# Designing a nanobody against a bacterial nucleotidyltransferase

The target is a bacterial nucleotidyltransferase, or possibly one domain of it: MLSATEAAALREFVTHVREALGSDLRAARLFGSRARGEGHEYSDLDVALIVSPRGRARRYAVYDLAFDVGLAHGVEISPLVIEEERLDHLRRRERLIAHAIDVDGIPLT

The starting nanobody, numbered sequentially rather than by an antibody scheme: DVQLQASGGGSVQAGGSLRLSCVASQNISGMYRLGWYRQVPGSQRERVALIVEDRKKYAGSVEGRFTISRDNAKNSIYLQMNNLKPEDSAVYYCRAGSGITYWGQGTQVTVSS

Predicted starting complex, target first:
Amino acid sequence: MLSATEAAALREFVTHVREALGSDLRAARLFGSRARGEGHEYSDLDVALIVSPRGRARRYAVYDLAFDVGLAHGVEISPLVIEEERLDHLRRRERLIAHAIDVDGIPLT
Amino acid sequence: DVQLQASGGGSVQAGGSLRLSCVASQNISGMYRLGWYRQVPGSQRERVALIVEDRKKYAGSVEGRFTISRDNAKNSIYLQMNNLKPEDSAVYYCRAGSGITYWGQGTQVTVSS
Repeated sequence: MLSATEAAALREFVTHVREALGSDLRAARLFGSRARGEGHEYSDLDVALIVSPRGRARRYAVYDLAFDVGLAHGVEISPLVIEEERLDHLRRRERLIAHAIDVDGIPLT
Repeated sequence: DVQLQASGGGSVQAGGSLRLSCVASQNISGMYRLGWYRQVPGSQRERVALIVEDRKKYAGSVEGRFTISRDNAKNSIYLQMNNLKPEDSAVYYCRAGSGITYWGQGTQVTVSS
């Protein structure tokens, strides 16, 4: 279960990513232990950012935003920037990461 | 899964230097997020230094004094700590991952004034 601080940090992070990527950000989802209702106070906020190829080329801006917003809120934001087609491939192969994002994940957009 | 073994901690006087090493059991070249964190008993673990792909970031309190690096050939992550201060005393943990996070067991650093 996310704290108010964690939820605020995620909202701010996704807002900044939208400003940076525009339509190249296709979706954002929290995944990993925090999305499953597990983890502890030191657990990462794992965020999948599903993007176009152009969005993937901007991944360093996303990493910088995650670092800066995370530092400002005292939380750890761990972004996974993944192209939409790459995620579709993983879905067809029924890979664990696709399940974690799609089934366990919580939409942030 | 990936196992991380941290070493290089110890006791040193203020102004001294230490170099921490973290050896991974698997190839780290595909891991985009590597870091060093520290924790004082009773406090939350805090981020000290981070590599995201090839971008390095540091906590303000250590910037200019600490340097994070990686050696993919040795599956290793390092933290060079210079001009150490008593407030740097903590257990230092290395971290590696890409969606899934792995932590080392920690190595104690004690800086006496």

All structures and binding outcomes here are computer predictions, not measurements.

## The binder's CDR1 and CDR2 loops

Does editing the starting binder with Arg33Ser and Arg55Gly give a stronger binder, a weaker binder or no change?

Prediction: A weaker binder. Arg33 in CDR1 forms a salt bridge with target Glu76, hydrogen-bonds to the backbone of target Ile77 and rests against target Ser78. Arg55 in CDR2 pairs with target Asp64. Neither small replacement can make a salt bridge, but the mutant cannot be placed reliably on the target, and the two effects cannot be separated. The starting design remains the current lead.

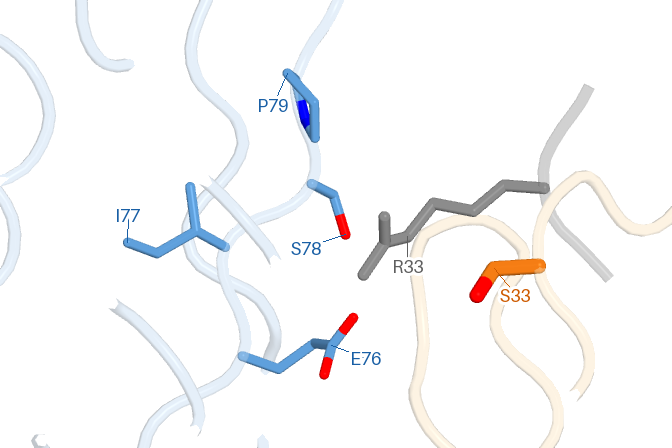
Arg33Ser near target Glu76, Ile77, Ser78 and Pro79, with the old side chain gray, the new one orange and target residues blue. The close-ups each come from a single predicted structure, whose polar contacts are dashed; the discussion ignores those that don't recur across predictions.

Would Arg55Trp alone strengthen the binder's grip?

Prediction: Yes, it strengthens binding greatly. The salt bridge to target Asp64 becomes a hydrogen bond, and the indole ring packs against Tyr60 and Tyr63 on the same target helix. Covering this aromatic surface while keeping a polar contact probably outweighs the lost charge. The binder's CDR1 also shifts, with Tyr32 gaining a hydrogen bond to target Asp46 and Arg33 moving from target Glu76 toward Asp44. This mutant becomes the current lead.

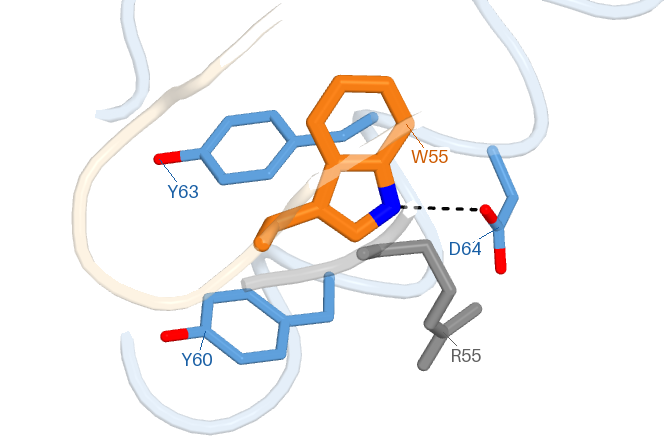
Arg55Trp beside target Tyr60, Tyr63 and Asp64.

Do Tyr32Gly, Leu50Phe and Asp54Pro together favour or disfavour binding?

Prediction: They strongly disfavour it. Binder Tyr32 lies against target Phe31, Ser78, Pro79 and Leu80, whereas glycine makes no lasting contact. In CDR2, Phe50 packs against target Phe67, and Pro54 still touches target Tyr60 but loses the backbone hydrogen bond to it. Removing the tyrosine ring is a plausible cause, though all three edits may contribute.

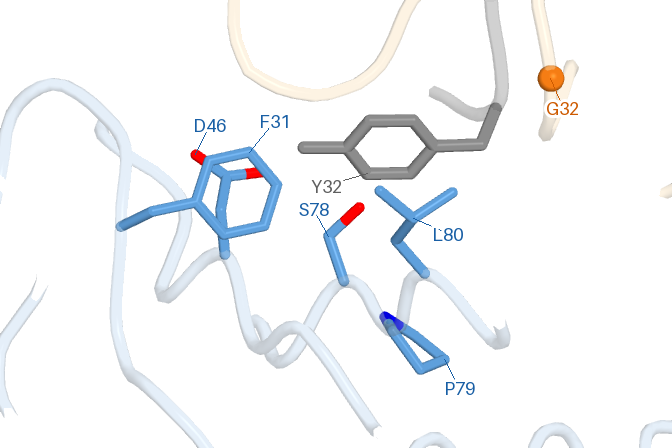
Tyr32Gly with target Phe31, Asp46, Ser78, Pro79 and Leu80.

Where does Asp54Val belong: stronger binder, weaker binder or no change?

Prediction: Essentially no change. Valine keeps the packing against target Tyr60. The backbone hydrogen bond disappears, but neighbouring binder Glu53 gains a hydrogen bond to that tyrosine. The acid at position 54 therefore seems dispensable. The current lead keeps Asp54.

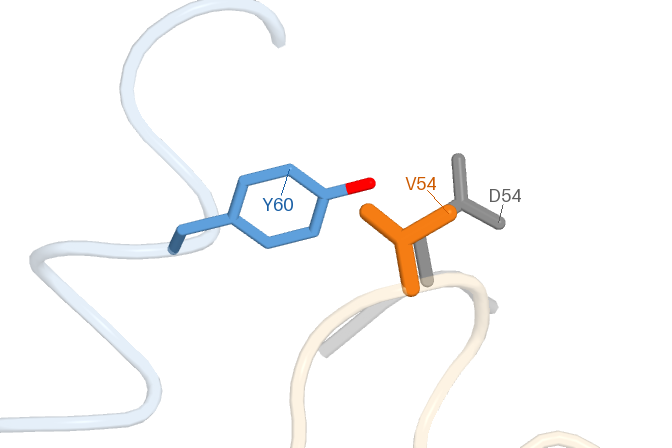
Asp54Val next to target Tyr60.

Would Lys57Val with Thr101Lys tighten the hold on the target?

Prediction: No, the grip is far weaker, and no dependable bound structure emerges. Binder Lys57 pairs its charge with target Asp64 and lays its chain against target Phe67, while Thr101 in CDR3 only grazes target Asp44. Short, neutral valine cannot make that salt bridge, a likely cost, although Lys101 may also interfere.

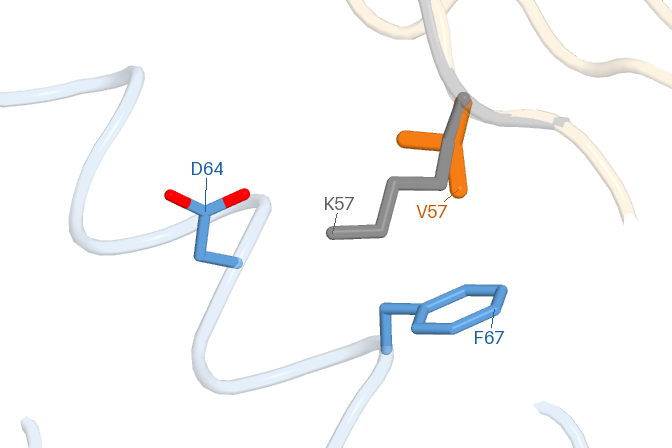
Lys57Val, overlaid on the earlier design's pose, with target Asp64 and Phe67.

Is binding helped or hindered by Tyr32Leu with Trp55Leu?

Prediction: It is hindered. Leu32 only brushes target Leu80, giving up the tyrosine's broad packing and its hydrogen bond to target Asp46. Leu55 still meets target Tyr60 and Tyr63 but cannot hydrogen-bond to Asp64. Hydrophobicity alone appears insufficient at one or both positions.

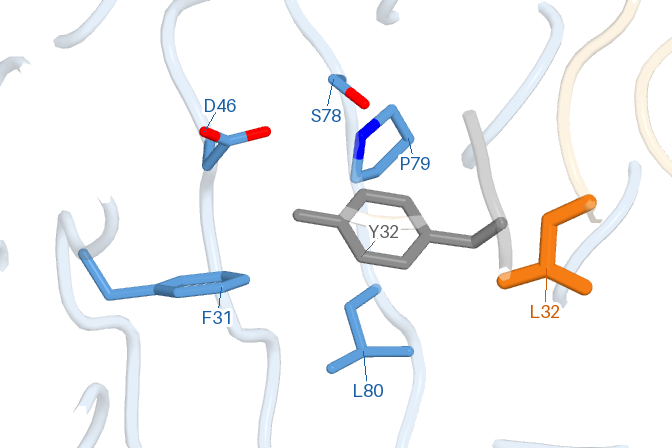
Tyr32Leu among target Phe31, Asp46, Ser78, Pro79 and Leu80.

Does Glu53Pro make the binder stronger, weaker or no different?

Prediction: Much weaker. Glu53 in CDR2 forms salt bridges with target Arg56 and Arg59, and the mutant has no trustworthy bound position. Proline both removes the charge and constrains the backbone, so either lost pairing or a distorted loop could be responsible.

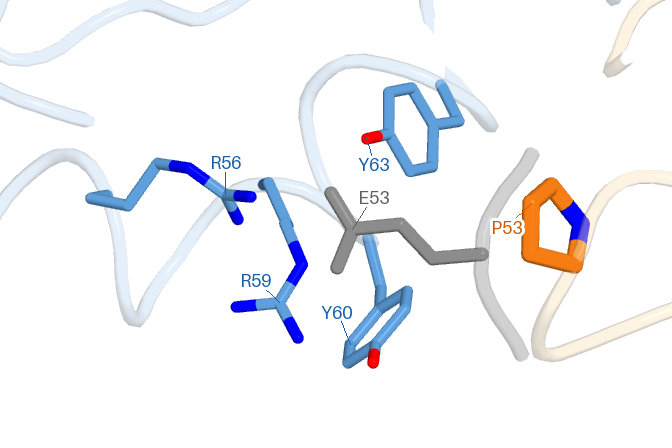
Glu53Pro near target Arg56, Arg59, Tyr60 and Tyr63.

Would Arg33Asn, Trp55Tyr and Ser98Asn together improve the grip?

Prediction: No, they weaken it. Asn33 hydrogen-bonds to target Ser78 but loses the arginine's salt bridges to target Asp44 and Asp46. Tyr55 preserves the aromatic packing and the hydrogen bond to target Asp64, and Asn98 in CDR3 skims target Ile97 as serine does. The lost charge is one suspect, but similar contacts do not prove that tyrosine matches tryptophan.

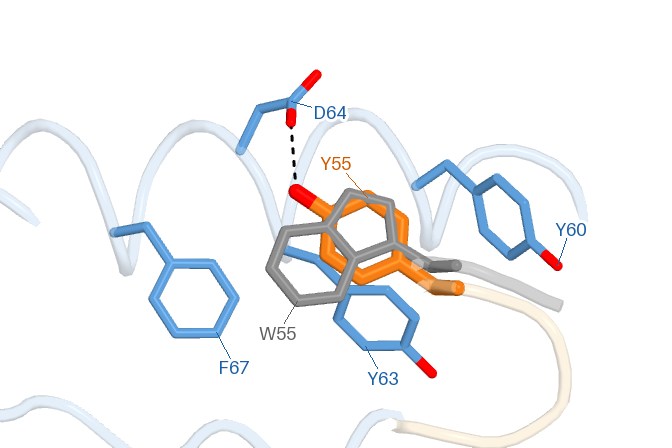
Trp55Tyr with target Tyr60, Tyr63, Asp64 and Phe67.

## Binder position 50 and target Phe67

Does Leu50Phe on its own favour or disfavour binding?

Prediction: It disfavours binding. Leucine lightly touches target Phe67 and Glu76, while phenylalanine packs more fully against Phe67. Binder framework residue Arg47 trades its packing on target Glu76 for a hydrogen bond to the backbone of target Val75. These contacts do not clearly explain the decline, but they show that added packing need not help.

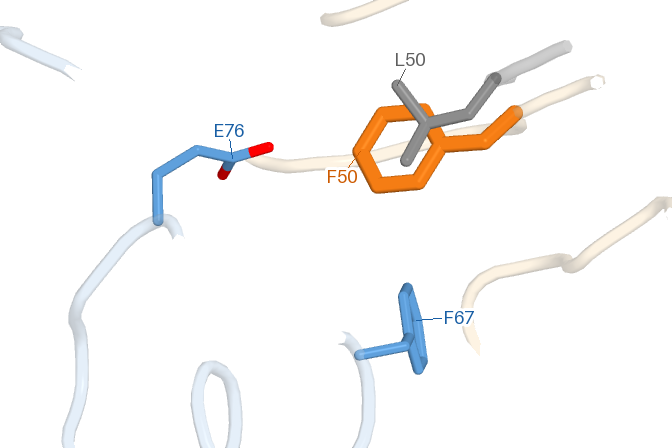
Leu50Phe beside target Phe67 and Glu76.

Which bin suits Leu50Asp: stronger, weaker or unchanged?

Prediction: Weaker. Aspartate makes only glancing contact with target Phe67, and binder Arg33 loses its salt bridges to target Asp44 and Asp46. A carboxylate near an aromatic ring and acidic target Glu76 is probably poorly accommodated. Leu50 stays, perhaps because it is both nonpolar and moderate in size.

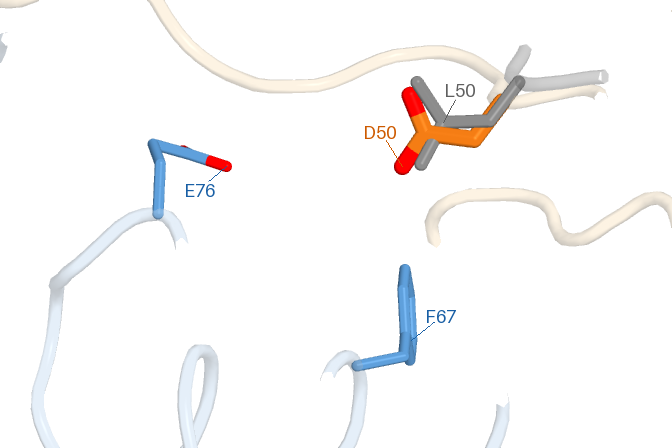
Leu50Asp near target Phe67 and Glu76.

## CDR2 along the target helix

Would Val52Gln with Lys57Arg strengthen the hold?

Prediction: Yes, it strengthens binding. Gln52 keeps valine's packing against target Tyr63 and adds a hydrogen bond to the backbone of target Pro79. Arg57 stays against target Phe67 and extends the salt bridging from Asp64 to Asp68. Binder Arg33 gives up target Asp44 and Asp46 for Tyr63 and Pro79, so those earlier pairings are not indispensable. Either edit could supply the gain, and both enter the current lead.

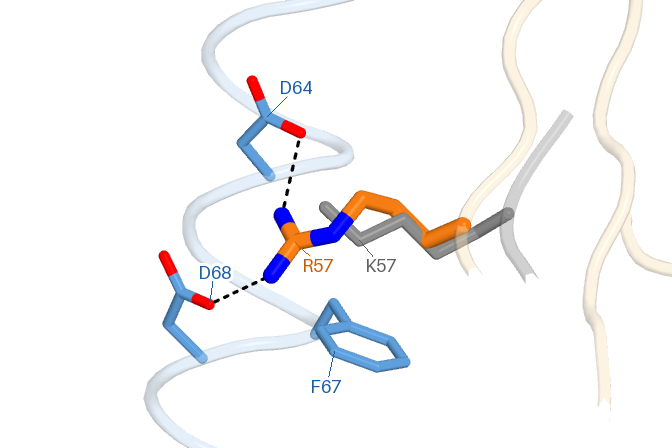
Lys57Arg with target Asp64, Phe67 and Asp68.

Does Trp55Leu alone work for or against binding?

Prediction: Strongly against. In the current lead, Trp55 spans target Tyr60, Tyr63, Asp64 and Phe67. Leucine retains only the tyrosine contacts and loses the hydrogen bond to Asp64. This isolated edit suggests that the site rewards a broad ring carrying a hydrogen-bond donor.

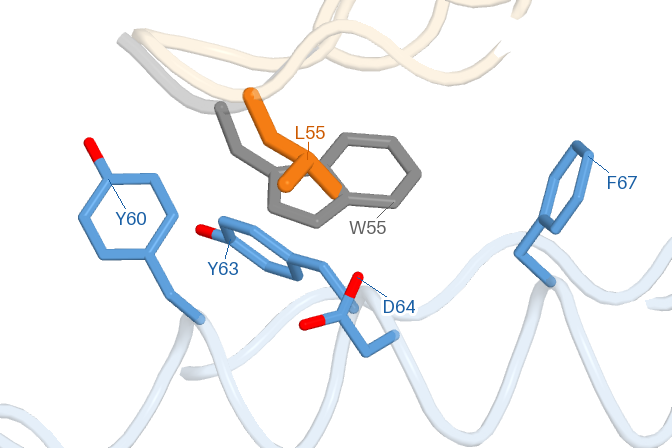
Trp55Leu against target Tyr60, Tyr63, Asp64 and Phe67.

## CDR1, CDR3 and the target strands

Do Tyr32Trp, Gly97Lys and Gly99Ala yield a stronger binder, a weaker one or no change?

Prediction: A stronger binder. Trp32 covers the same target patch as tyrosine, packing against Asp46 instead of hydrogen-bonding to it. In CDR3, Lys97 replaces a glycine that has no stable contact, forming salt bridges with target Asp44 and Asp46 and touching Ser78. Ala99 exchanges a backbone hydrogen bond to target Ser33 for packing against target Leu96 and Ile97. Each edit suits its surroundings, but none can be credited alone. All three join the current lead.

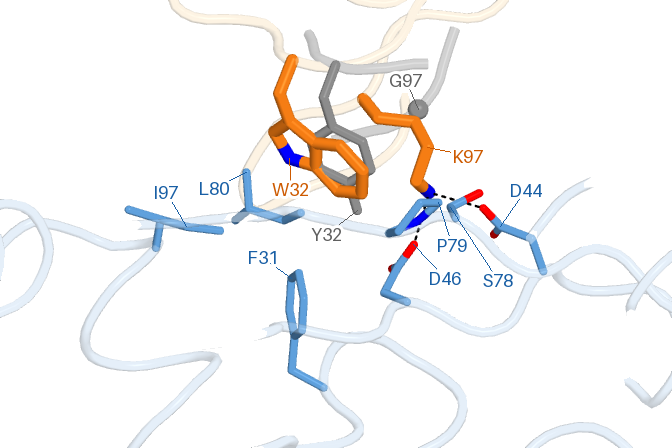
Tyr32Trp and Gly97Lys with target Phe31, Asp44, Asp46, Ser78, Pro79, Leu80 and Ile97.

Would Trp32Ile, Arg33Leu and Gln52Tyr give a firmer grip?

Prediction: No, a far weaker one. Ile32 keeps only a faint contact with target Leu80, and Leu33 scarcely reaches target Ser78. Tyr52 packs against target Tyr63 but lacks the hydrogen bond to Pro79. The blame cannot be divided, although position 32 again loses most of its contact when its ring goes.

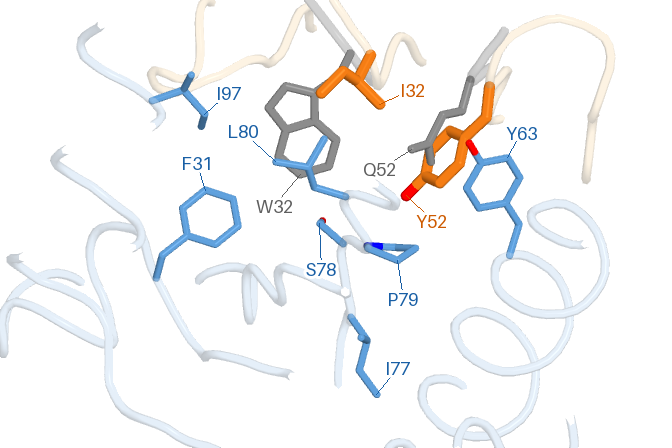
Trp32Ile and Gln52Tyr with target Phe31, Tyr63, Ile77, Ser78, Pro79, Leu80 and Ile97.

## CDR2 and the target surface from Tyr60 to Pro79

Do Leu50Asn and Asp54Ala favour or disfavour binding?

Prediction: They disfavour it greatly. Asn50 still packs against target Phe67, and Ala54 keeps both the packing and the backbone hydrogen bond with target Tyr60. Elsewhere, binder Trp32 loses target Asp46, Ser78 and Pro79. The contacts at the edited positions do not explain so large a drop.

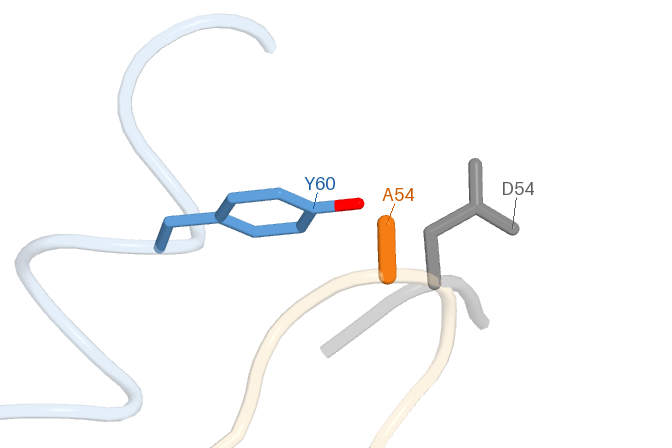
Asp54Ala beside target Tyr60.

Is the Gln52Leu mutant stronger, weaker or unchanged?

Prediction: Weaker. Leucine maintains the packing against target Tyr63 but cannot hydrogen-bond to the backbone of Pro79. Binder Trp32 also loses target Phe31, Asp46 and Ser78. Glutamine's amide probably helps seat this part of the binder, a bond that valine and tyrosine also fail to make here.

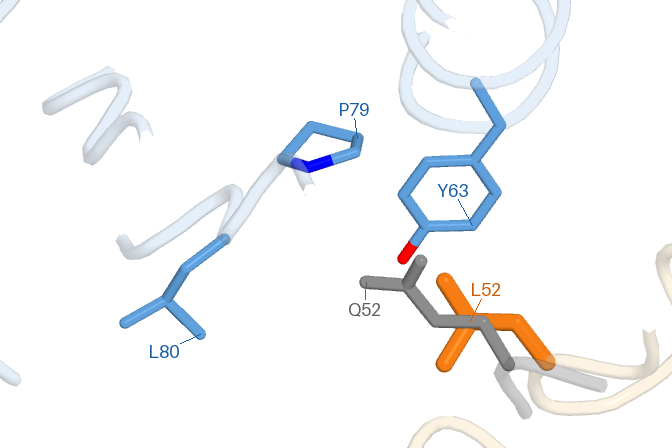
Gln52Leu near target Tyr63, Pro79 and Leu80.

Would Arg57Lys strengthen how the binder grips the target?

Prediction: No, binding stays roughly where it is. Lysine keeps the salt bridge to target Asp64 and the packing against Phe67, losing the pairing with Asp68. That extra bridge seems to add little, which hints that Val52Gln supplies most of the earlier joint gain. The current lead keeps Arg57.

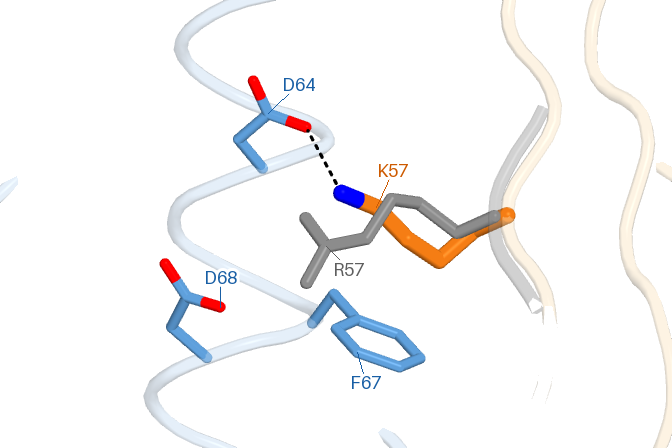
Arg57Lys with target Asp64, Phe67 and Asp68.

## What this target wants from a binder

The best design carries Tyr32Trp, Val52Gln, Arg55Trp, Lys57Arg, Gly97Lys and Gly99Ala. Its interface is modelled with confidence, and it is predicted to bind far better than the start.

Its sequence is: DVQLQASGGGSVQAGGSLRLSCVASQNISGMWRLGWYRQVPGSQRERVALIQEDWKRYAGSVEGRFTISRDNAKNSIYLQMNNLKPEDSAVYYCRAKSAITYWGQGTQVTVSS

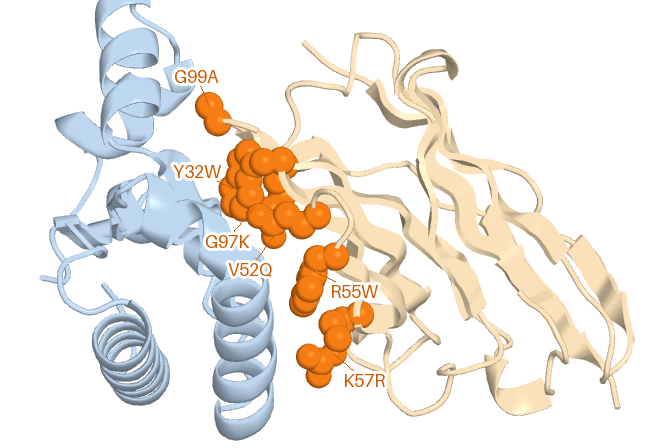
The final complex, with the target pale blue, the binder pale orange and side chains that differ from the start as orange spheres.

The predictions most clearly favour tryptophan at binder position 55, covering target Tyr60, Tyr63 and Phe67 while hydrogen-bonding to Asp64. They also favour glutamine at 52, reaching the backbone of target Pro79, and leucine at 50 beside target Phe67. An aromatic ring at 32 appears to suit target Phe31 and Ser78 to Leu80, though that evidence comes from combined edits.

Around these contacts, the models favour matched charges: binder Glu53 facing target Arg56 and Arg59, and lysine or arginine at 57 facing target Asp64. Binder Lys97 against target Asp44 and Asp46, and Ala99 against target Leu96 and Ile97, are supported only as a set with Trp32. Binder Arg33 is worth keeping, as every mutant replacing it fares worse, though always alongside other edits. Position 54 tolerates valine.

The predictions argue against leucine at binder positions 52 and 55, proline at 53, and phenylalanine or aspartate at 50. Less directly, they discourage removing the ring at 32 or the positive charge at 57.